The target is a DinB family protein from Weeksellaceae.

Target sequence: MNYQILRTIIDTELKRFEIISEDEWVYKASPEKWSRKEILGHLCDSAFTNIRRFVVTQYKENENIVYDQDEWVKAQNYQNIPAAEVINLWKDCSHCRKYAR

Starting minibinder: MSEKLEIKEAFLEALKDATPLEISHLIQEFVAVVPFDAAIEVAIDIFEELIEKTDDPAERNFLEQLLQDLRSWRRKFNPDDDEEEEEQ

Predicted complex (target, then binder):
């Protein structure tokens, strides 16, 4: 029951990605904050890092994998990538659930 | 007022059989699509409780790294977060 409620919320809000304009995707409240597109891109960075953490923790104890999130978002340059491409990347990262089982 | 607590309890019940990685990815989907100010605090609470109940050192270490990331997101996603909390 509760998983289906959560899934329904996510699927409903995902439809909004298709109607959000590029201007809304790139809007930044201040230079220190991420835009909606940068947040989505960072979630991709996080998913990649979490896969590595998941794998490493199975054969090493107490390994701490950290990264500079701001530098990654800058280097990936999500702000200048079309929102559709960032959305597609994020959707592919979301399929990692099948991978982890 | 207690809506966040009810949402958290629903997440914990729904996710109790999920692996830590599955939980991480599902929470990341939730954070991506729900208005940020509501979602990130729920996600943090979920991970804090999962860590408390996890005995396996490898799983605990993985969850702690994810919680580290979630707390850093608070500062990037929430416009007023920098001035609020006394952390640790």
């Amino acid at each position: 029951m509760n998983y289906q409620i959560l899934r329904t919320i996510i699927d409903t809000e995902l439809k909004r990605f298709e109607i959000i304009s590029e201007d809304e995707w790139v809007y930044k409240a201040s230079p220190e904050k991420w835009s909606r597109k940068e947040i989505l891109g960072h979630l991709c960075d996080s998913a990649f890092t979490n896969i590595r953490r998941f794998v490493v923790t199975q054969y090493k104890e107490n390994e701490n994998i950290v990264y500079d999130q701001d530098e990654w978002v800058k280097a990936q340059n999500y702000q200048n990538i079309p929102a559709a491409e960032v959305i597609n990347l994020w959707k592919d990262c979301s399929h990692c659930r099948k991978y982890a089982r | 007022m207690s809506e966040k607590l009810e949402i958290k309890e629903a997440f914990l019940e729904a996710l109790k059989d999920a692996t830590p990685l599955e939980i991480s990815h599902l929470i990341q989907e939730f954070v991506a699509v729900v208005p940020f100010d509501a979602a990130i605090e729920v996600a943090i609470d979920i991970f804090e409780e999962l860590i408390e109940k996890t005995d396996d050192p490898a799983e605990r270490n993985f969850l702690e790294q994810l919680l580290q990331d979630l707390r850093s997101w608070r500062r990037k996603f929430n416009p007023d977060d920098d001035e609020e909390e006394e952390e640790q």

No binding measurements enter this account; every structure and outcome is a prediction.

The first mutant combined F11Y, A58G and R75Y. Binder Phe11 had rested on the target's Leu6, Ala58 had grazed its Thr57, and Arg75's backbone had hydrogen-bonded to its Lys33. With these swaps, the binder was predicted to bind about as before. Tyr11 kept the Leu6 contact, presumably because its ring resembles phenylalanine's, while the Lys33 bond disappeared. The starting design remained the parent, the best design so far and the base for further swaps.

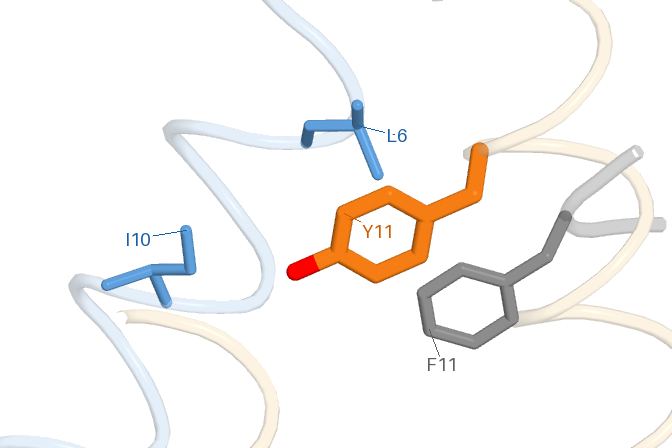
F11Y beside target Leu6 and Ile10, with the old side chain in gray, the new one in orange and target residues in blue. Each close-up shows one of several predicted models, with close polar atoms joined by dashes; a bond that most other predictions lack is treated as absent in the text.

Next came E22Y, N61S, Q65W and D69W. Glu22 had no steady partner, but binder Asn61 had bonded to the target's Glu63 backbone, and Gln65 and Asp69 both held its Arg53. The predicted hold loosened. No reliable pose emerged, though trading a hydrogen bond and a salt bridge for bulky tryptophans plausibly left Arg53 unsatisfied.

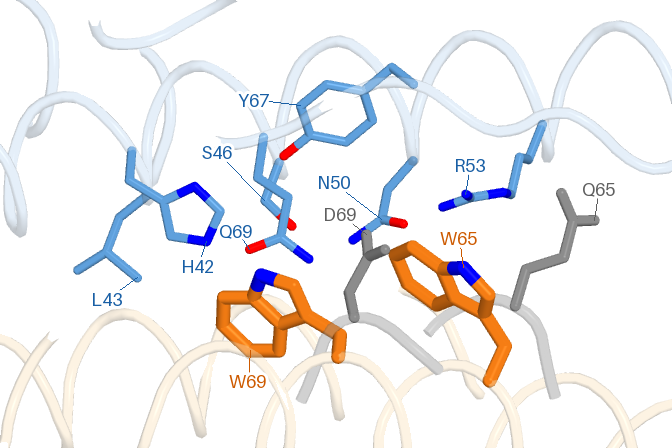
Q65W and D69W near target Asn50, Arg53 and Gln69.

A10V, R75Q and K76T altered a faint contact with target Asn2, the backbone bond to Lys33, and a lysine that lay against target Trp34 while pairing with Asp70. This mutant likely ranked far below the parent as a binder. Its placement was uncertain, but threonine has neither the reach nor the charge to replace that lysine.

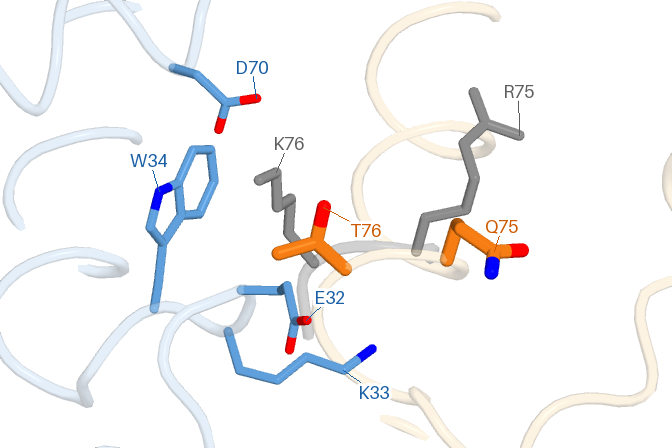
K76T and R75Q laid onto the parent's pose, near target Lys33, Trp34 and Asp70.

F11M, A58V and F62H revisited two sites and added Phe62, which had leaned on the target's Arg53 and Phe54. The binder was now expected to bind more loosely. It could not be placed with confidence; a smaller, more polar histidine may have covered that patch poorly.

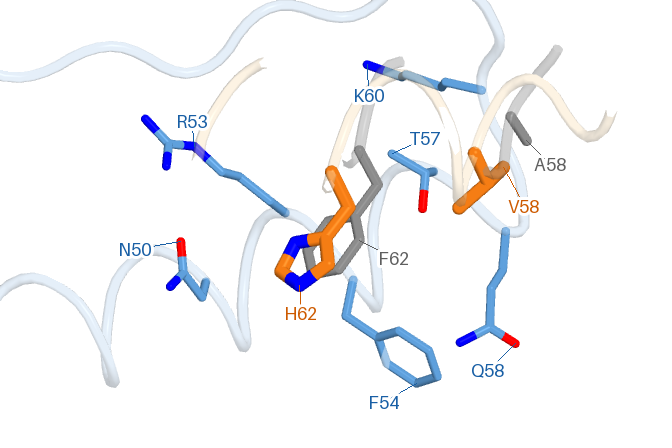
F62H and A58V laid onto the parent's pose, near target Arg53, Phe54 and Thr57.

A10P and K76S arrived with E29I. Binder Glu29, in helix 2, had formed a salt bridge with the target's Arg7 and touched its Ile10, Trp90 and Ser94. The modelled grip loosened sharply, leaving no dependable pose. Losing both the Glu29 and Lys76 salt bridges was a likely cause, and proline could also have disturbed helix 1.

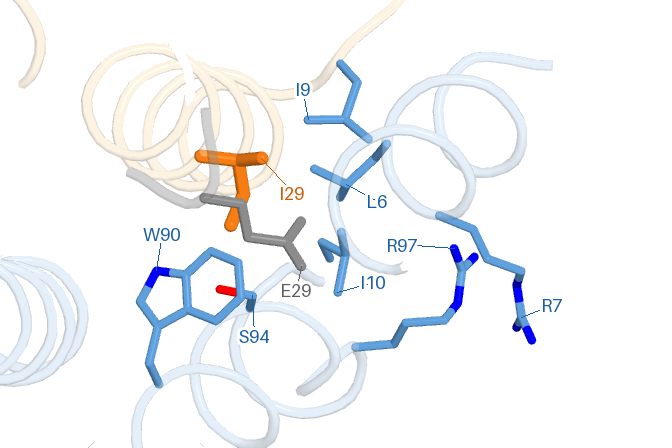
E29I among target Arg7, Ile10, Trp90 and Ser94.

E29P, F30L and A32E all fell in helix 2, where Phe30 had brushed target Ile10 and Ala32 had sat against target Trp90. The mutant was predicted to rank far below the parent. Its pose was unresolved, but proline lacks the backbone NH that a helix needs, and glutamate may have crowded Trp90.

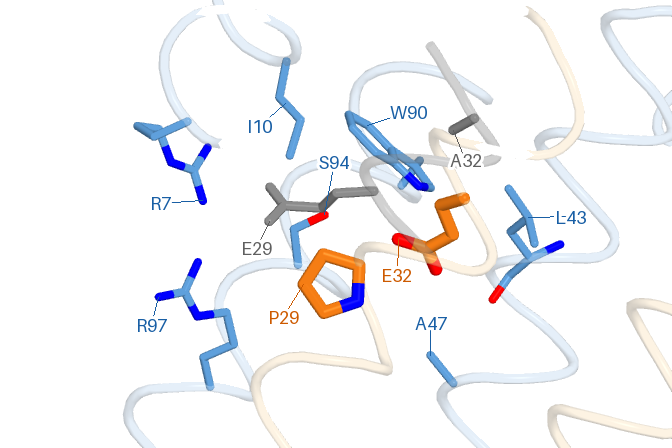
A32E and E29P laid onto the parent's pose, near target Arg7, Leu43 and Trp90.

Another mutant carried A14M, T19S and F62N. Binder Ala14 had nestled against the target's Asn2 and Tyr3, Thr19 had no regular partner, and Phe62 covered target Phe54. Predicted binding became much looser. With no trustworthy structure, the loss of Phe62's ring and crowding at position 14 were only suspects.

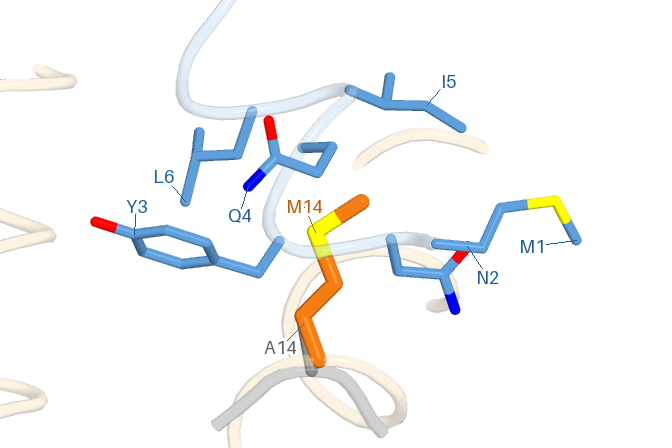
A14M beside target Asn2, Tyr3 and Leu6.

S24G, E29L and A58Q replaced a serine hydrogen-bonded to target Asn50, the glutamate paired with Arg7, and the alanine near Thr57. The computed hold weakened greatly, and no settled pose was found. Leucine cannot balance an arginine's charge, and glycine may have made helix 2 floppier.

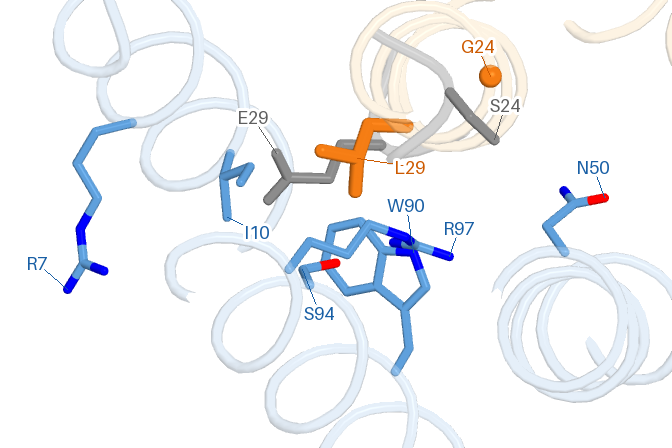
E29L and S24G near target Arg7, Asn50 and Trp90.

Then came S24F, Q28N and L66V. Binder Ser24 and Leu66 had both met the target's Asn50, and Gln28 had hydrogen-bonded to its Ser46. This mutant likely ranked above the parent as a binder, and took its place. Phe24 spread across target Ser46, Ala47 and Asn50, while Asn28 bonded to Trp90 and the Leu43 backbone. Binder Leu21 and His25 also reached target Ile51. A closer fit along helix 2 seemed to outweigh Val66's fainter contact and the lost bonds to Lys33.

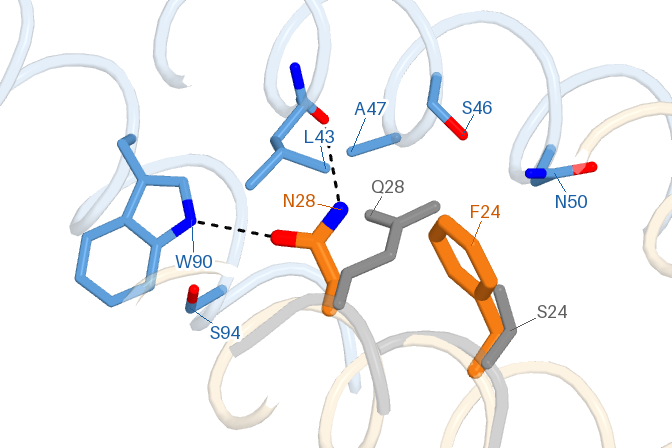
Q28N and S24F against target Leu43, Ser46, Ala47, Asn50 and Trp90.

T19I, N28S and D69N changed a threonine now touching target Phe54, the newly bonded asparagine, and the aspartate paired with target Arg53. The binder was predicted to bind far more loosely. No pose was convincing, but serine was probably too short to bridge Leu43 and Trp90, and Asn69 lacked the charge for a salt bridge.

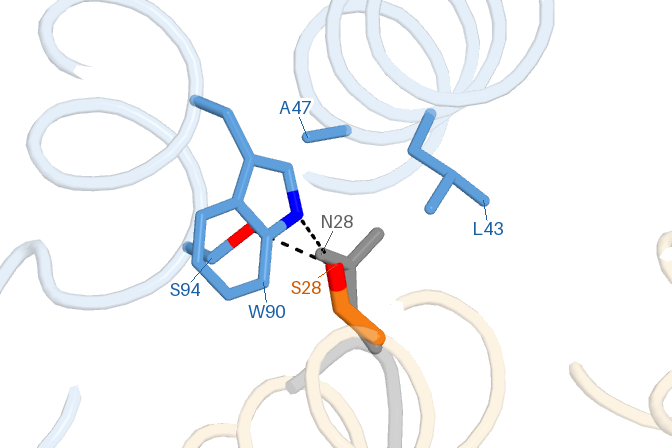
N28S near target Leu43 and Trp90.

L21E, E22R and F62W followed. Leu21 had covered the target's Ile51 and Phe54, Glu22 had no stable contact, and Phe62 had spanned its Asn50, Arg53 and Phe54. The expected hold loosened. Glu21 moved to target Tyr99, Arg22 met Tyr3, and Trp62 lost Asn50, while binder Asn28 gave up its bond to Leu43. A charge probably suited Leu21's greasy patch badly.

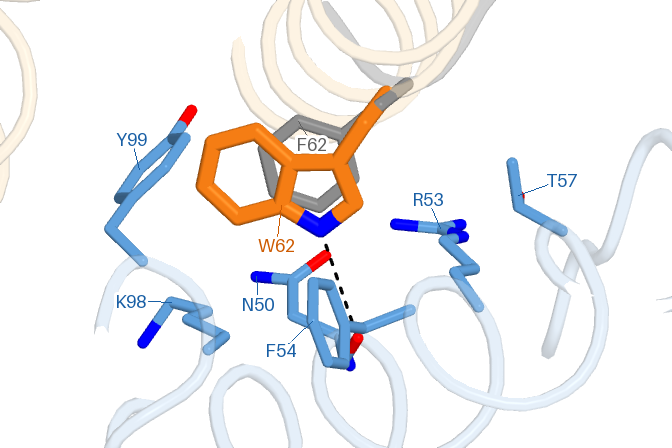
F62W beside target Asn50, Arg53 and Phe54.

P35Q, A58K and R75D involved residues with little to do: only Ala58 had touched the target, lightly, at Thr57. The mutant was predicted to outrank the parent and replaced it. Gln35 reached target Ile39 and Lys58 hydrogen-bonded to the target's Gln58 backbone, while Asp75 found no steady partner. Longer polar side chains may have extended the interface at its edges.

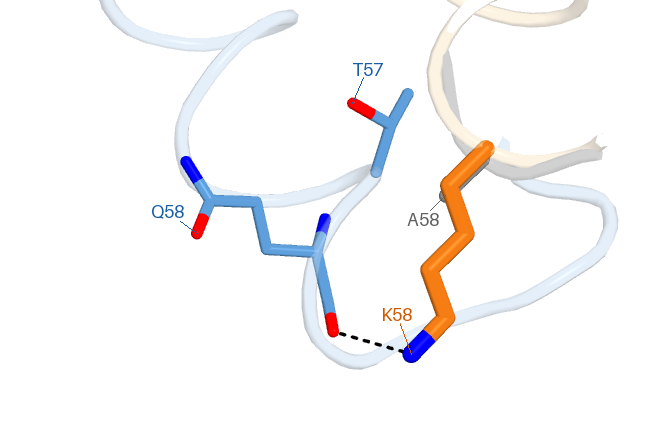
A58K beside target Thr57 and Gln58.

L21I, N61W and V66T came next. Leu21 had lain on target Ile51 and Phe54, Asn61 had contacted Thr57 and the Glu61 backbone, and Val66 had skimmed Asn50 and Arg53. Modelled binding became looser. Ile21 shifted to target Asn50 and Ala100, and Trp61 lay along the target's Asn62 to Asn64 loop. Binder His25 and Lys58 lost their partners, suggesting a poorer overall seating.

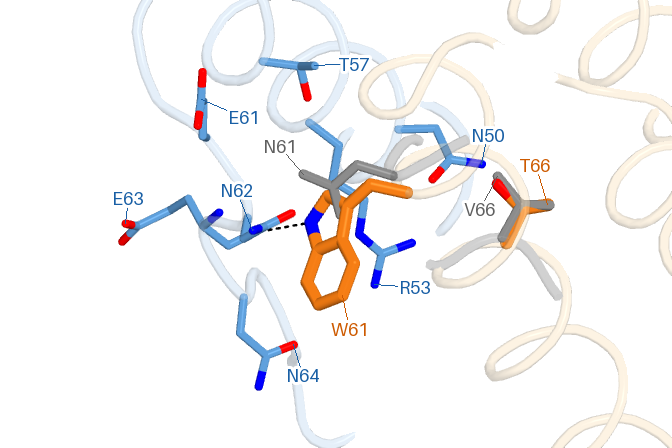
N61W and V66T near target Asn50, Arg53, Glu63 and Asn64.

H25F, P57K, N61H and W73D were tried together. His25 had touched the target's Ile51, Pro57 nothing steadily, Asn61 its Thr57 and Glu61, and Trp73 its His42, Leu43 and Ser46. The predicted hold tightened, making this the parent. Phe25 settled among target Ala47, Ile51, Ser94, Cys96 and Arg97. His61 bonded to Asn64 and the Glu63 backbone, Asp73 kept a bond to His42, and binder Glu29 gained a salt bridge to Arg97. Burying the phenyl ring was an appealing explanation, though no swap was tested alone.

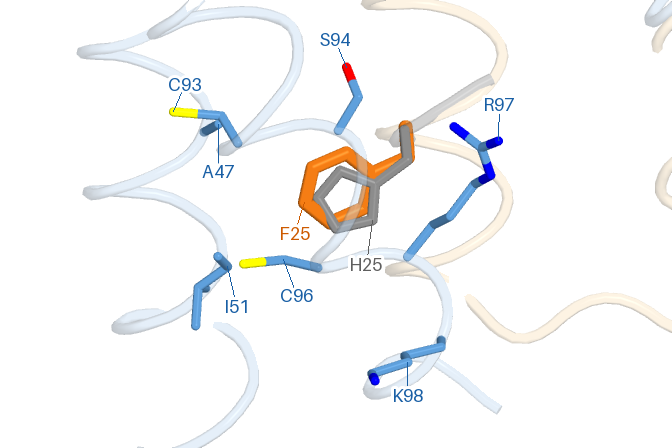
H25F among target Ala47, Ile51, Ser94, Cys96 and Arg97.

A14W, D73L and K76Y replaced the alanine beside target Tyr3, the aspartate bonded to His42, and the lysine holding Glu32, Trp34 and Asp70. This mutant likely ranked below the parent as a binder. Leu73 still touched His42 but could not hydrogen-bond to it, and Tyr76 lost Trp34 and kept a hydrogen bond to Asp70 without the salt bridge. Those weaker polar links probably outweighed the added packing.

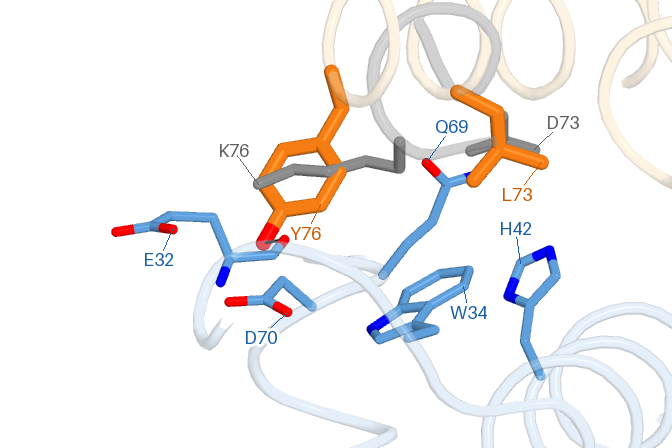
K76Y and D73L, with the parent laid onto the new pose, near target Trp34, His42 and Asp70.

E13D, V31I and I40V were all conservative. Glu13 had touched target Asn2, Val31 had touched Leu43, and Ile40 had no lasting target contact. The binder was predicted to bind more tightly, and the swaps were kept. Ile31 stayed on Leu43 and Asp13 only grazed Met1 and Asn2, so the contacts did not explain the gain.

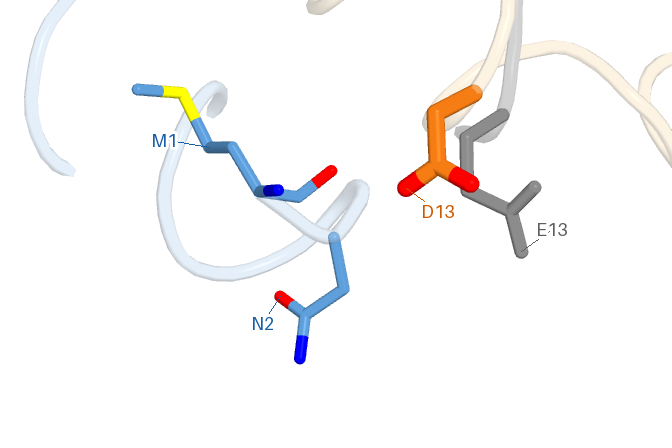
E13D beside target Met1 and Asn2.

A32R, K58E and K76R changed the alanine on target Trp90, the lysine bonded to Gln58, and the lysine beside Trp34 and Asp70. The computed grip slackened greatly. Arg32 pushed in among target Leu40, Leu43 and Trp90, probably an unwelcoming place for a charge. Glu58 lost the Gln58 bond, and Arg76 kept its salt bridge but lost the bonds to Glu32 and Trp34.

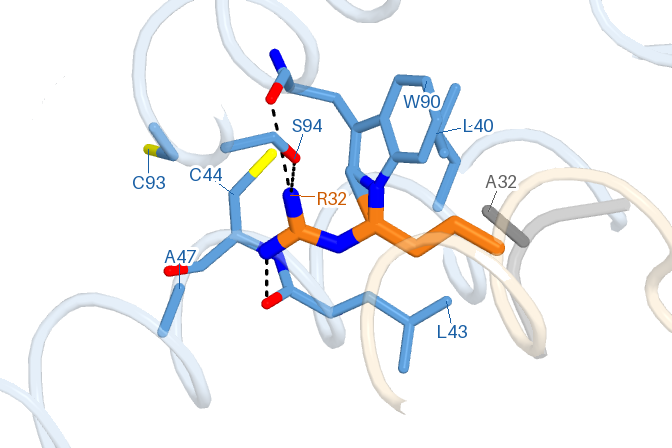
A32R among target Leu40, Leu43 and Trp90.

N28L and E29Q were paired with two reversions, H61N and D73W. Asn28 had bonded to target Leu43 and Trp90, Glu29 to Arg7 and Arg97, His61 to Glu63 and Asn64, and Asp73 to His42. The mutant likely ranked far below the parent as a binder. Leu28 only rested on Leu43, Gln29 formed hydrogen bonds but no salt bridges, and Asn61 returned to Thr57. Trp73's restored packing apparently could not compensate.

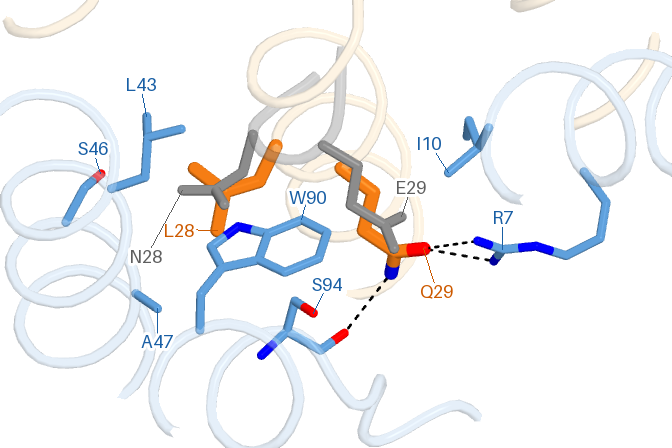
E29Q and N28L near target Arg7, Leu43 and Trp90.

F24S, E29Q, Q65M and K76N removed the ring over target Ala47, the charge between Arg7 and Arg97, an amide bonded to Arg53, and the lysine paired with Asp70. Binding was predicted to loosen. Ser24 and Asn76 hardly reached the target, Met65 touched Arg53 without bonding, and Gln29 again made no salt bridge. The loss was probably shared among them.

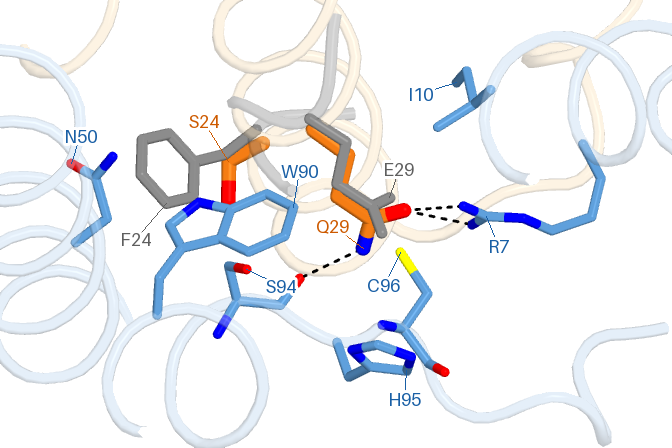
E29Q and F24S near target Arg7, Asn50 and Trp90.

The best design was therefore the mutant that added E13D, V31I and I40V to the three earlier sets of kept swaps. It had a confidently modelled interface and was predicted to bind far better than the start.

Final sequence: MSEKLEIKEAFLDALKDATPLEIFFLINEFIAVVQFDAAVEVAIDIFEELIEKTDDKKERHFLEQVLQDLRSDRDKFNPDDDEEEEEQ

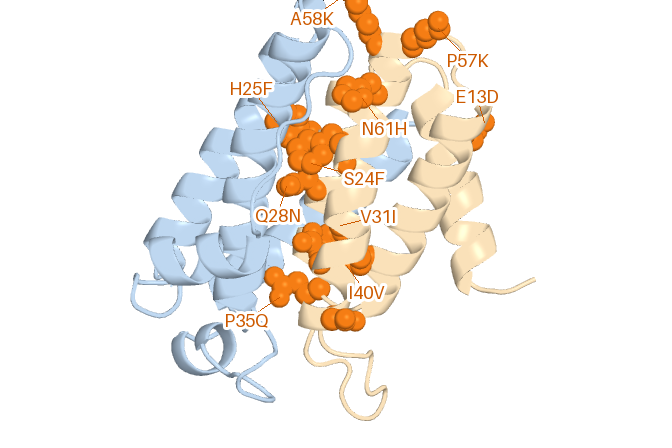
The final complex, with the target in pale blue, the binder in pale orange and changed side chains as orange spheres.

Because swaps always came in groups, the lessons about single positions are inferences. Along binder helix 2, the predictions favor leucine at 21 against target Phe54, phenylalanines at 24 and 25 over the surface around Ala47, asparagine at 28 to bridge Leu43 and Trp90, glutamate at 29 for Arg7 and Arg97, and a small alanine at 32.

Along helix 4, they favor phenylalanine at 62 on target Phe54, Gln65 and Asp69 around Arg53, a hydrogen-bonding side chain at 73 for His42, and lysine at 76 for Trp34 and Asp70. Polar Gln35, Lys58 and His61 suit the edges.

They argue against bulk at 14 or 32, proline within helices, and neutral replacements for the salt-bridging residues. Every mutant that altered Glu29, Phe62 or Lys76 was predicted to bind more weakly, even when the replacement was chemically similar.